# Mutating a nanobody against a HigA2-like protein

The target is a HigA2-like helix-turn-helix domain-containing protein from a Thiotrichaceae bacterium, possibly just one domain of it: MTTHQTKSSGNVFADLGIEDSANFKIRAELMMAIDQWVHSSRLKQKDAAEILGIKQSRVSDLVNGKIDKFTVDFLINLLALTEQKVELKIKAA

The starting binder is a nanobody of 121 residues: QVQLVESGGGLVQAGGSLRLSCTASGYTGRFNIMAWYRQAPGKERELVAAIYSIGLTVYADSVKGRFTISRDNTKNTVSLQMDSLKPEDTAVYYCNAVRIGPDDEGSENFWGQGTQVTVSS

Modelled complex:
Amino acid sequence: MTTHQTKSSGNVFADLGIEDSANFKIRAELMMAIDQWVHSSRLKQKDAAEILGIKQSRVSDLVNGKIDKFTVDFLINLLALTEQKVELKIKAA
Amino acid sequence: QVQLVESGGGLVQAGGSLRLSCTASGYTGRFNIMAWYRQAPGKERELVAAIYSIGLTVYADSVKGRFTISRDNTKNTVSLQMDSLKPEDTAVYYCNAVRIGPDDEGSENFWGQGTQVTVSS
């Protein structure tokens, strides 16, 4: 039996009706990108913290998904220090 | 190519527990999100719980405190521990895996075939 693929919103927070679902989705995606950078660079959390200019405990919060401790603004600024670019696309439905 | 296989469904009495498991094959990277959805007869499919690769979890209000989602990123396995089951939890439960690309066209949703959970009173 082949796997059935259904197109979704791509935003599980929207599926739950969470008020700030677009914001949560953006924060989660930015956090996952920073986490992936830490992993792919083989950095210890201490070294990642030094590059990102934040405390190691904040890196730990990030890789452990403590999303309520981060804003979109803060995460965009951190991502810039990983030499990645953020592009904004606003798509009509 | 990507295949999701659910297991662990069955018949259980109210107040009982079940553990669902889902393993993805055909992809060696980490899915950004793995989730469980359910669909009861005559109702729309609804999200039950989701877990991001970074460990962020989200639960439907109706299951908070009773269900626990977990994942093993090295095996692309997601599990749902369902405790204190109620007849209202009766549904087909579907495993979902999401791979988020650089834009909307790169985001992919994969679905399993579903496993029946029946909670008798």

Both chains are numbered sequentially, with no antibody numbering scheme. All structures and outcomes here are computed predictions, not measurements.

The site is largely helical. Target V12, F13, L16, A28, M31 and M32, with nearby I67, form a greasy surface covered by the binder's CDR2 and framework L47. Around it, binder R30 in CDR1 pairs with target D35, while CDR3 reaches the target's N-terminal stretch and K91.

## Candidate 1: G to N at position 101, D to E at 103, N to S at 109

All three lie in CDR3. G101 has no steady contact, D103 grazes target K89, and N109 hydrogen-bonds to target S8.

By the model, this candidate is about as likely to bind as the start, which remains the best design so far. Neither N101 nor E103 holds a contact. Binder S109 and S107 form backbone hydrogen bonds with target T6 and S8, and binder E105 pairs with target K89, but binder L56 loses target F13. The gains and losses may simply cancel.

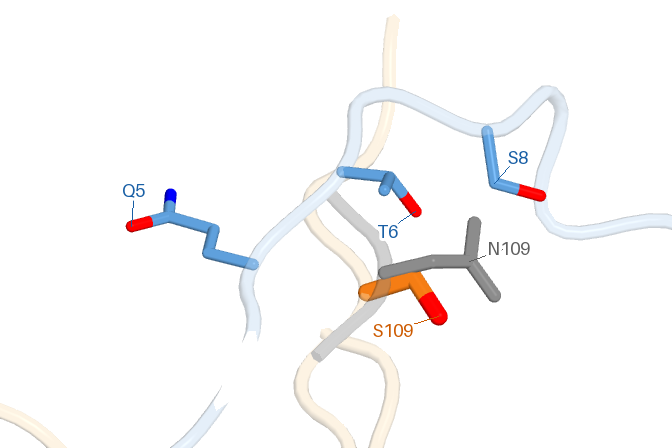
N to S at position 109 near target Q5, T6 and S8, with the old side chain gray, the new one orange and target residues blue. The close-ups each come from a single predicted structure, whose polar contacts are dashed; the text goes by what most predictions agree on, which may be fewer bonds.

## Candidate 2: I to R at position 54, F to N at 110

I54 in CDR2 packs against target M31, M32, D35 and G65, and shares a backbone hydrogen bond with G65. F110 in CDR3 brushes target Q5.

The model finds this candidate less likely to bind and cannot place it confidently. A long, charged arginine may fit poorly beside the methionines, though the other mutation could contribute.

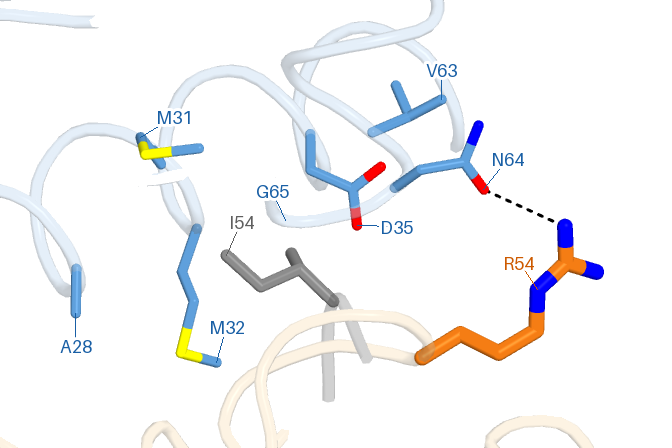
I to R at position 54, with target M31, M32, D35 and G65.

## Candidate 3: S to N at position 53, V to P at 58, I to V at 100

In CDR2, S53 skims target M32 and V58 rests on target F13 and L16. I100 in CDR3 leans on target E29.

Binding is less likely by the model, and no reliable pose emerges. Proline is a suspect, since it removes a backbone NH and could distort the strand carrying V58.

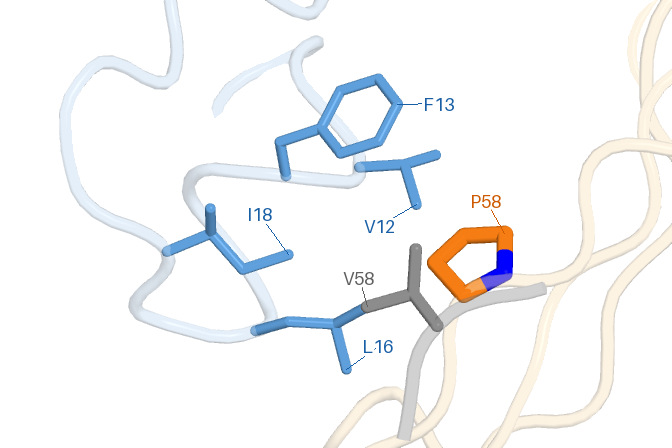
V to P at position 58, with target V12, F13 and L16.

## Candidate 4: I to R at position 54, D to K at 103, E to R at 108

I54 sits against the target's M31 and M32. The two CDR3 acids, D103 and E108, only graze target K89 and Q5, respectively.

This candidate is predicted less likely to bind, with its placement uncertain. Arginine at 54 may again be the trouble, or the newly positive CDR3 may be repelled by target K89 and K91.

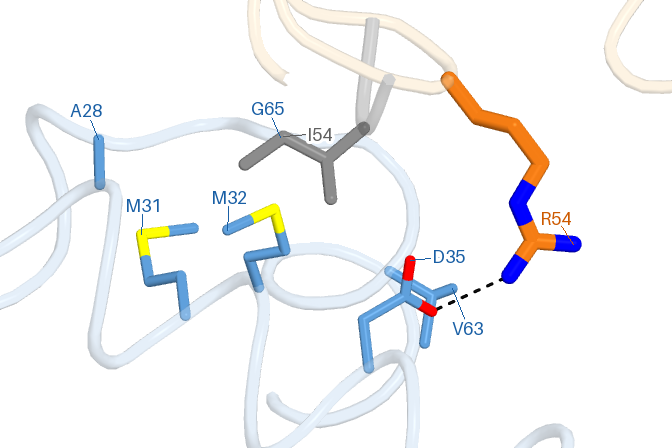
I to R at position 54, beside target A28, M31, M32 and D35.

## Candidate 5: N to T at position 32, N to F at 109

Binder N32 in CDR1 lies against target M32, and N109 hydrogen-bonds to target S8.

The model rates the pair less likely to bind and settles on no dependable pose. Phenylalanine cannot make a side-chain hydrogen bond and may be too bulky here, but threonine's part is unknown.

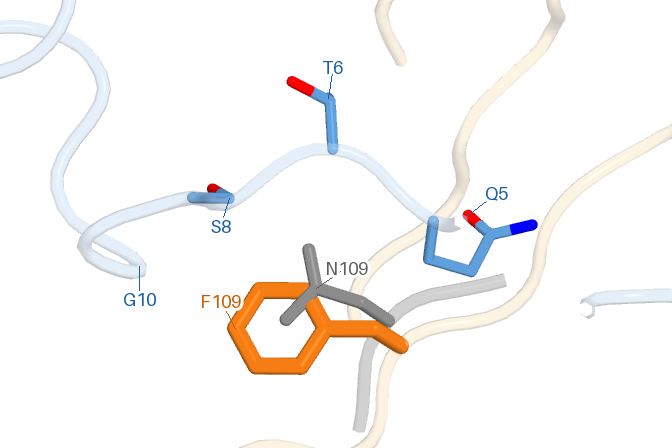
N to F at position 109, with target Q5, T6 and S8.

## Candidate 6: N to I at position 32, I to Y at 54

Binder N32 and I54 both touch target M32, and I54 also holds target M31, D35 and G65.

Predicted binding becomes less likely, and the complex is poorly defined. A tyrosine ring may not fit the space that isoleucine fills, although either mutation could be responsible.

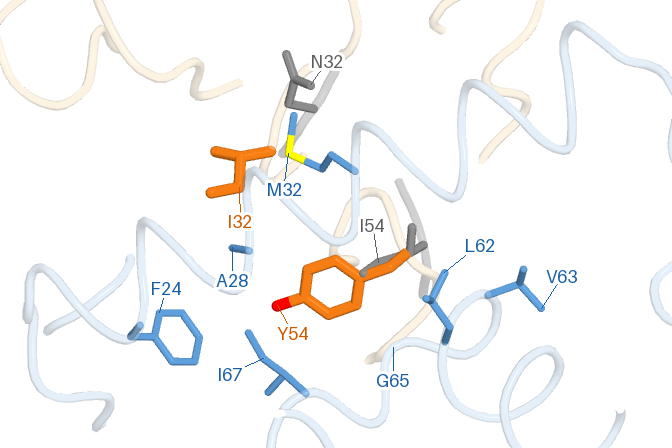
I to Y at position 54 and N to I at 32, with target A28, M32 and G65.

## Candidate 7: L to H at position 56, V to L at 58

These CDR2 residues share target F13, with L56 also reaching target I67 and V58 reaching target L16.

By the model, the candidate is less likely to bind, and its position is unresolved. Histidine brings polarity to a greasy patch and leucine adds bulk, so either might spoil the packing.

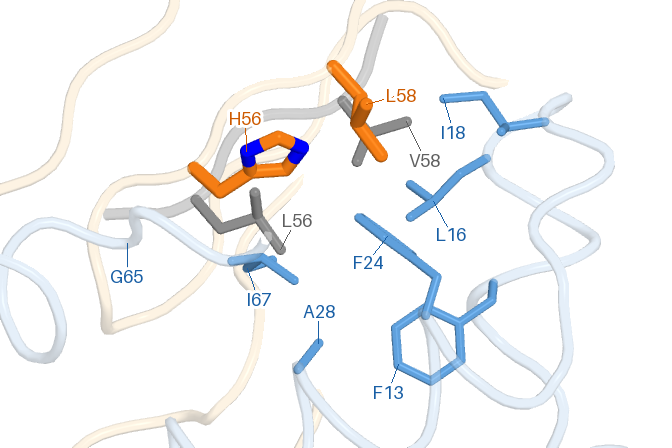
L to H at position 56 and V to L at 58, with target F13, L16 and I67.

## Candidate 8: Y to R at position 52, L to I at 56

Y52 in CDR2 spreads across target V12, F13, A28 and M32, while L56 touches target F13 and I67.

The model judges binding less likely and offers no convincing arrangement. Trading a ring for a charge on this nonpolar surface is the probable cost, though isoleucine's different branching may matter too.

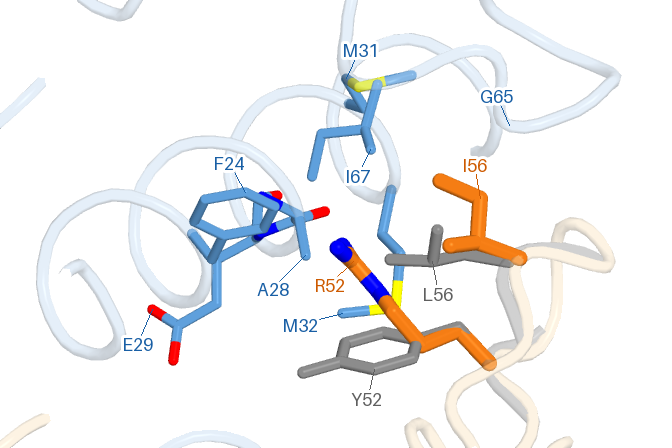
Y to R at position 52 and L to I at 56, overlaid on the earlier design's pose near target A28, M32 and I67.

## Candidate 9: S to D at position 53, I to S at 54, I to T at 100

S53 lightly touches target M32, I54 nestles against target M31, M32, D35 and G65, and I100 meets target E29.

This candidate comes out less likely to bind, without a trustworthy modelled pose. Both isoleucines give way to small polar residues, probably sacrificing packing. The starting nanobody is still the best design so far.

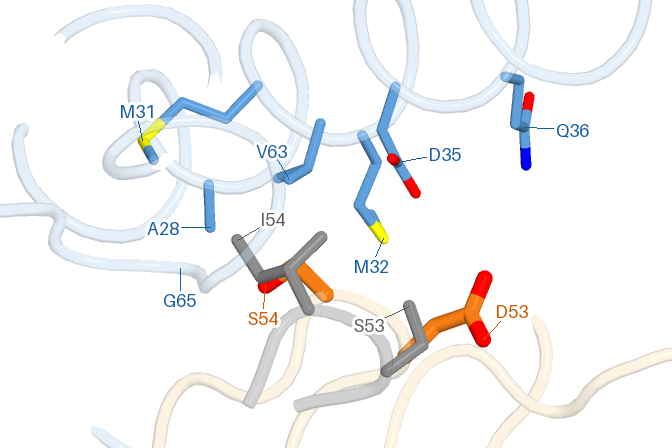
I to S at position 54 and S to D at 53, with target M31, M32 and D35.

## Candidate 10: Y to F at position 52, D to E at 104, E to F at 108

Y52 covers target V12, F13, A28 and M32. In CDR3, D104 forms a salt bridge with target K91 and E108 brushes target Q5.

The model finds this candidate more likely to bind, and it becomes the best design so far. F52 keeps target F13, A28 and M32 but not V12, E104 preserves the bridge, and F108 still only grazes Q5. Binder R30 gains a hydrogen bond to target H39. Binder L56 and V58 lose target F13, with L56 picking up target F24. Shedding a hydroxyl on a greasy surface may help, but no mutation can be credited alone.

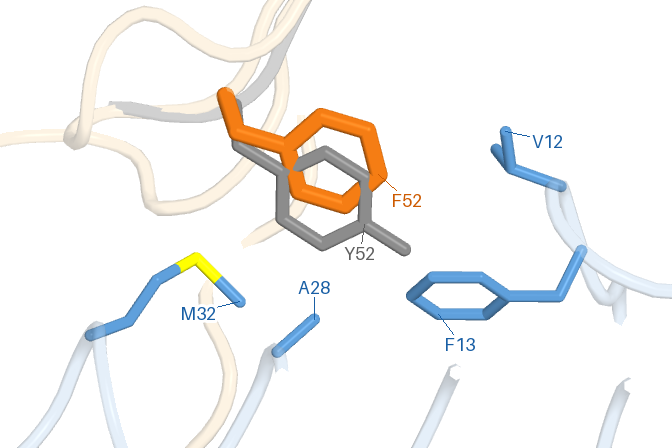
Y to F at position 52, with target V12, F13, A28 and M32.

## Candidate 11: F to V at position 52, F to Y at 110

Binder F52 lies on target F13, A28 and M32, and F110 now packs against target Q5.

Binding is far less likely by the model, which cannot locate the nanobody with confidence. Valine is hydrophobic but probably too short to span the patch, although the added hydroxyl at 110 may share the blame.

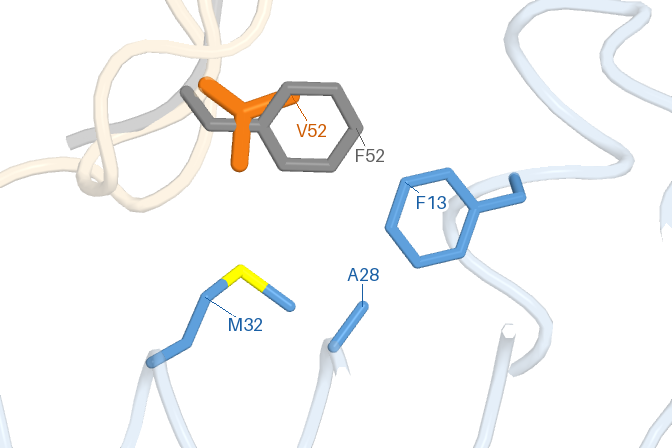
F to V at position 52, with target F13, A28 and M32.

## Candidate 12: V to E at position 98

V98 in CDR3 makes no lasting contact with the target.

This single mutation makes the nanobody more likely to bind, by the model, and is carried forward. E98 hydrogen-bonds to target S8. Binder F52 regains target V12, and L56 and V58 return to target F13. The binder's contacts with target H39 and F24 disappear, as does the K91 bridge. A polar anchor may help seat CDR2 on the hydrophobic patch.

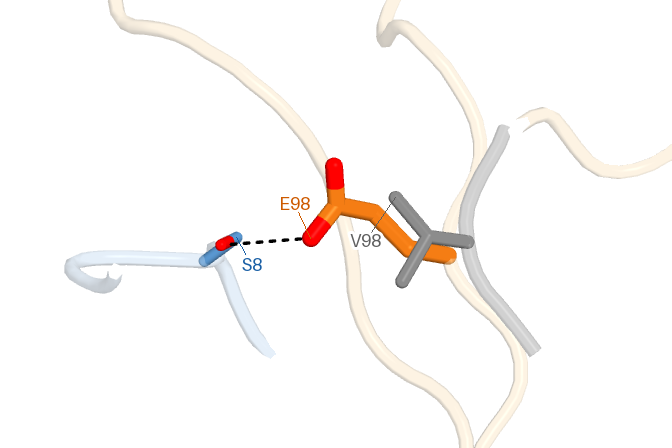
V to E at position 98, with target S8.

## Candidate 13: N to M at position 32, E to L at 98, R to N at 99

Binder N32 touches target M32, E98 bonds to target S8, and R99 in CDR3 has no steady partner.

The candidate is predicted less likely to bind than candidate 12. The new methionine keeps the contact with target M32, L98 trades the S8 bond for packing on target V12, and N99 grazes target Q36. Binder R30 gains target Q36 and H39, and binder I33 reaches target M32. However, binder L47 and F52 lose target V12, and L56 loses target F13. The added grease may displace better contacts.

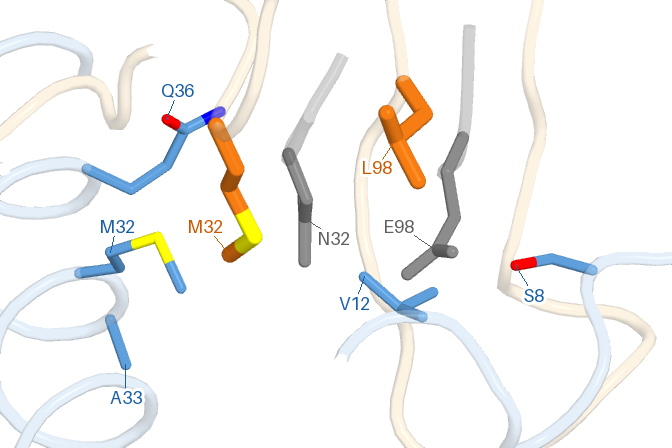
N to M at position 32 and E to L at 98, with target S8, V12 and M32.

## Candidate 14: I to L at position 54

I54 still packs against target M31, M32, D35 and G65, with its backbone bonded to G65.

By the model, this candidate is far less likely to bind, and no credible pose remains. Leucine matches isoleucine in size and greasiness, so shape is the likely issue. Branching next to the backbone may fit this spot and steady the bond to G65, which would also be consistent with the arginine, tyrosine and serine results.

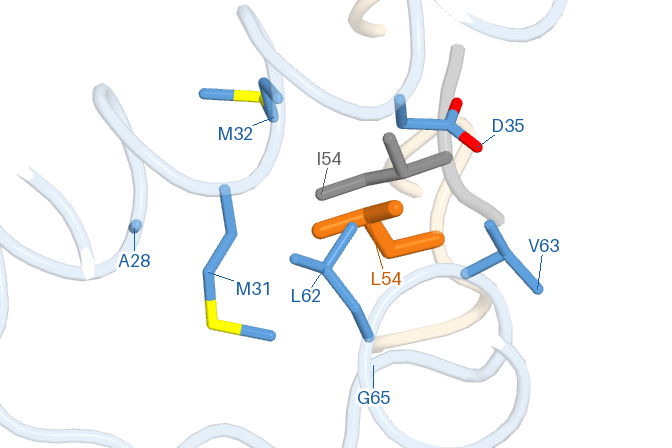
I to L at position 54, with target M31, M32, D35 and G65.

## Candidate 15: N to E at position 32, Y to L at 59

Binder N32 rests on target M32, while Y59 in CDR2 just reaches target L16.

The model favors this candidate as more likely to bind, making it the best design so far. E32 and L59 keep the same contacts as before. Binder R30 adds a hydrogen bond to the backbone of target M32 and packs along target Q36, and binder E104 recovers target K91. E32 might help orient R30, but the direct contacts do not explain the gain, and neither mutation is tested alone.

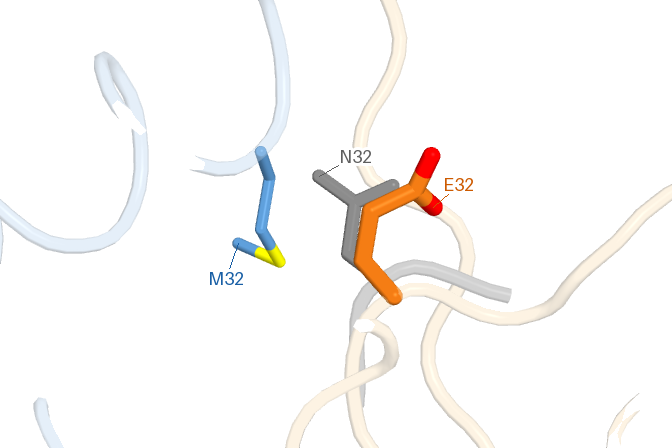
N to E at binder position 32, with target M32.

## Candidate 16: E to N at position 105, F to Y at 108

Neither of these CDR3 residues holds a steady target contact in the best design so far.

The result is far less likely to bind, by the model. N105 remains free, Y108 packs against target Q5, and binder N109 bonds to target S8. Meanwhile R30 loses its backbone bond to target M32 and its packing on Q36, and E104 loses target K91. The loop may shift at the expense of these contacts, though they do not clearly account for so large a drop.

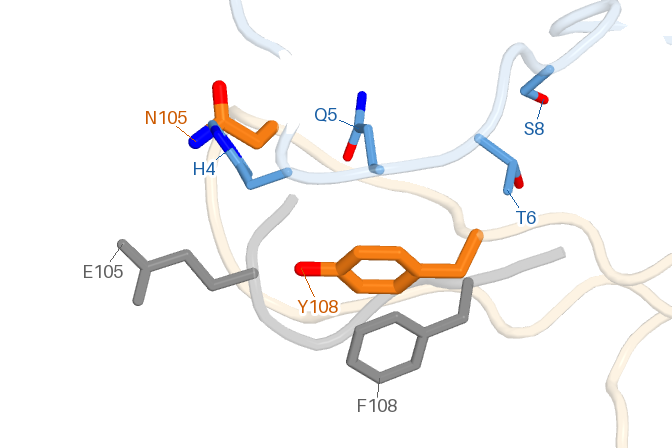
F to Y at position 108 and E to N at 105, with target Q5, T6 and S8.

## The resulting design

Candidate 15 is the best overall, with a confidently modelled interface, and is predicted far more likely to bind than the start. It carries N to E at position 32, Y to F at 52, Y to L at 59, V to E at 98, D to E at 104 and E to F at 108.

Its sequence is: QVQLVESGGGLVQAGGSLRLSCTASGYTGRFEIMAWYRQAPGKERELVAAIFSIGLTVLADSVKGRFTISRDNTKNTVSLQMDSLKPEDTAVYYCNAERIGPDEEGSFNFWGQGTQVTVSS

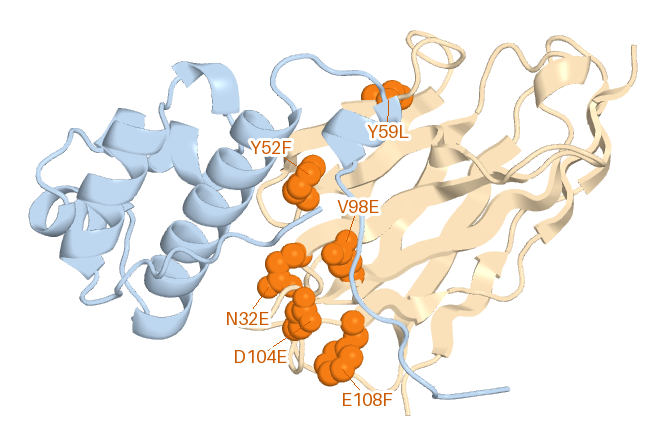
The whole final complex, with the target pale blue, the binder pale orange and side chains that differ from the start as orange spheres.

## What this target wants

The predictions favor a closely fitted hydrophobic center. Binder F52 supplies a ring across target V12, F13, A28 and M32, and I54 fits against target M31 and M32 while bonding to the backbone of G65. Binder L47, A50, L56 and V58 add aliphatic cover over target V12, F13, L16 and I67.

At the rim they favor polar partners: arginine at binder position 30 for target D35 and Q36, and an acid at 104 for target K91. Glutamate at 98 helps on its own, although its bond to target S8 is not among the final contacts. Glutamate at 32 has support only alongside leucine at 59.

The clearest thing to avoid is replacing I54, even with leucine. Evidence from combined mutations also argues against a small or charged residue at 52, disturbing 56 and 58, or making CDR3 strongly positive. Extra contacts with the target's N-terminal stretch do not reliably improve predicted binding, especially when established ones are lost.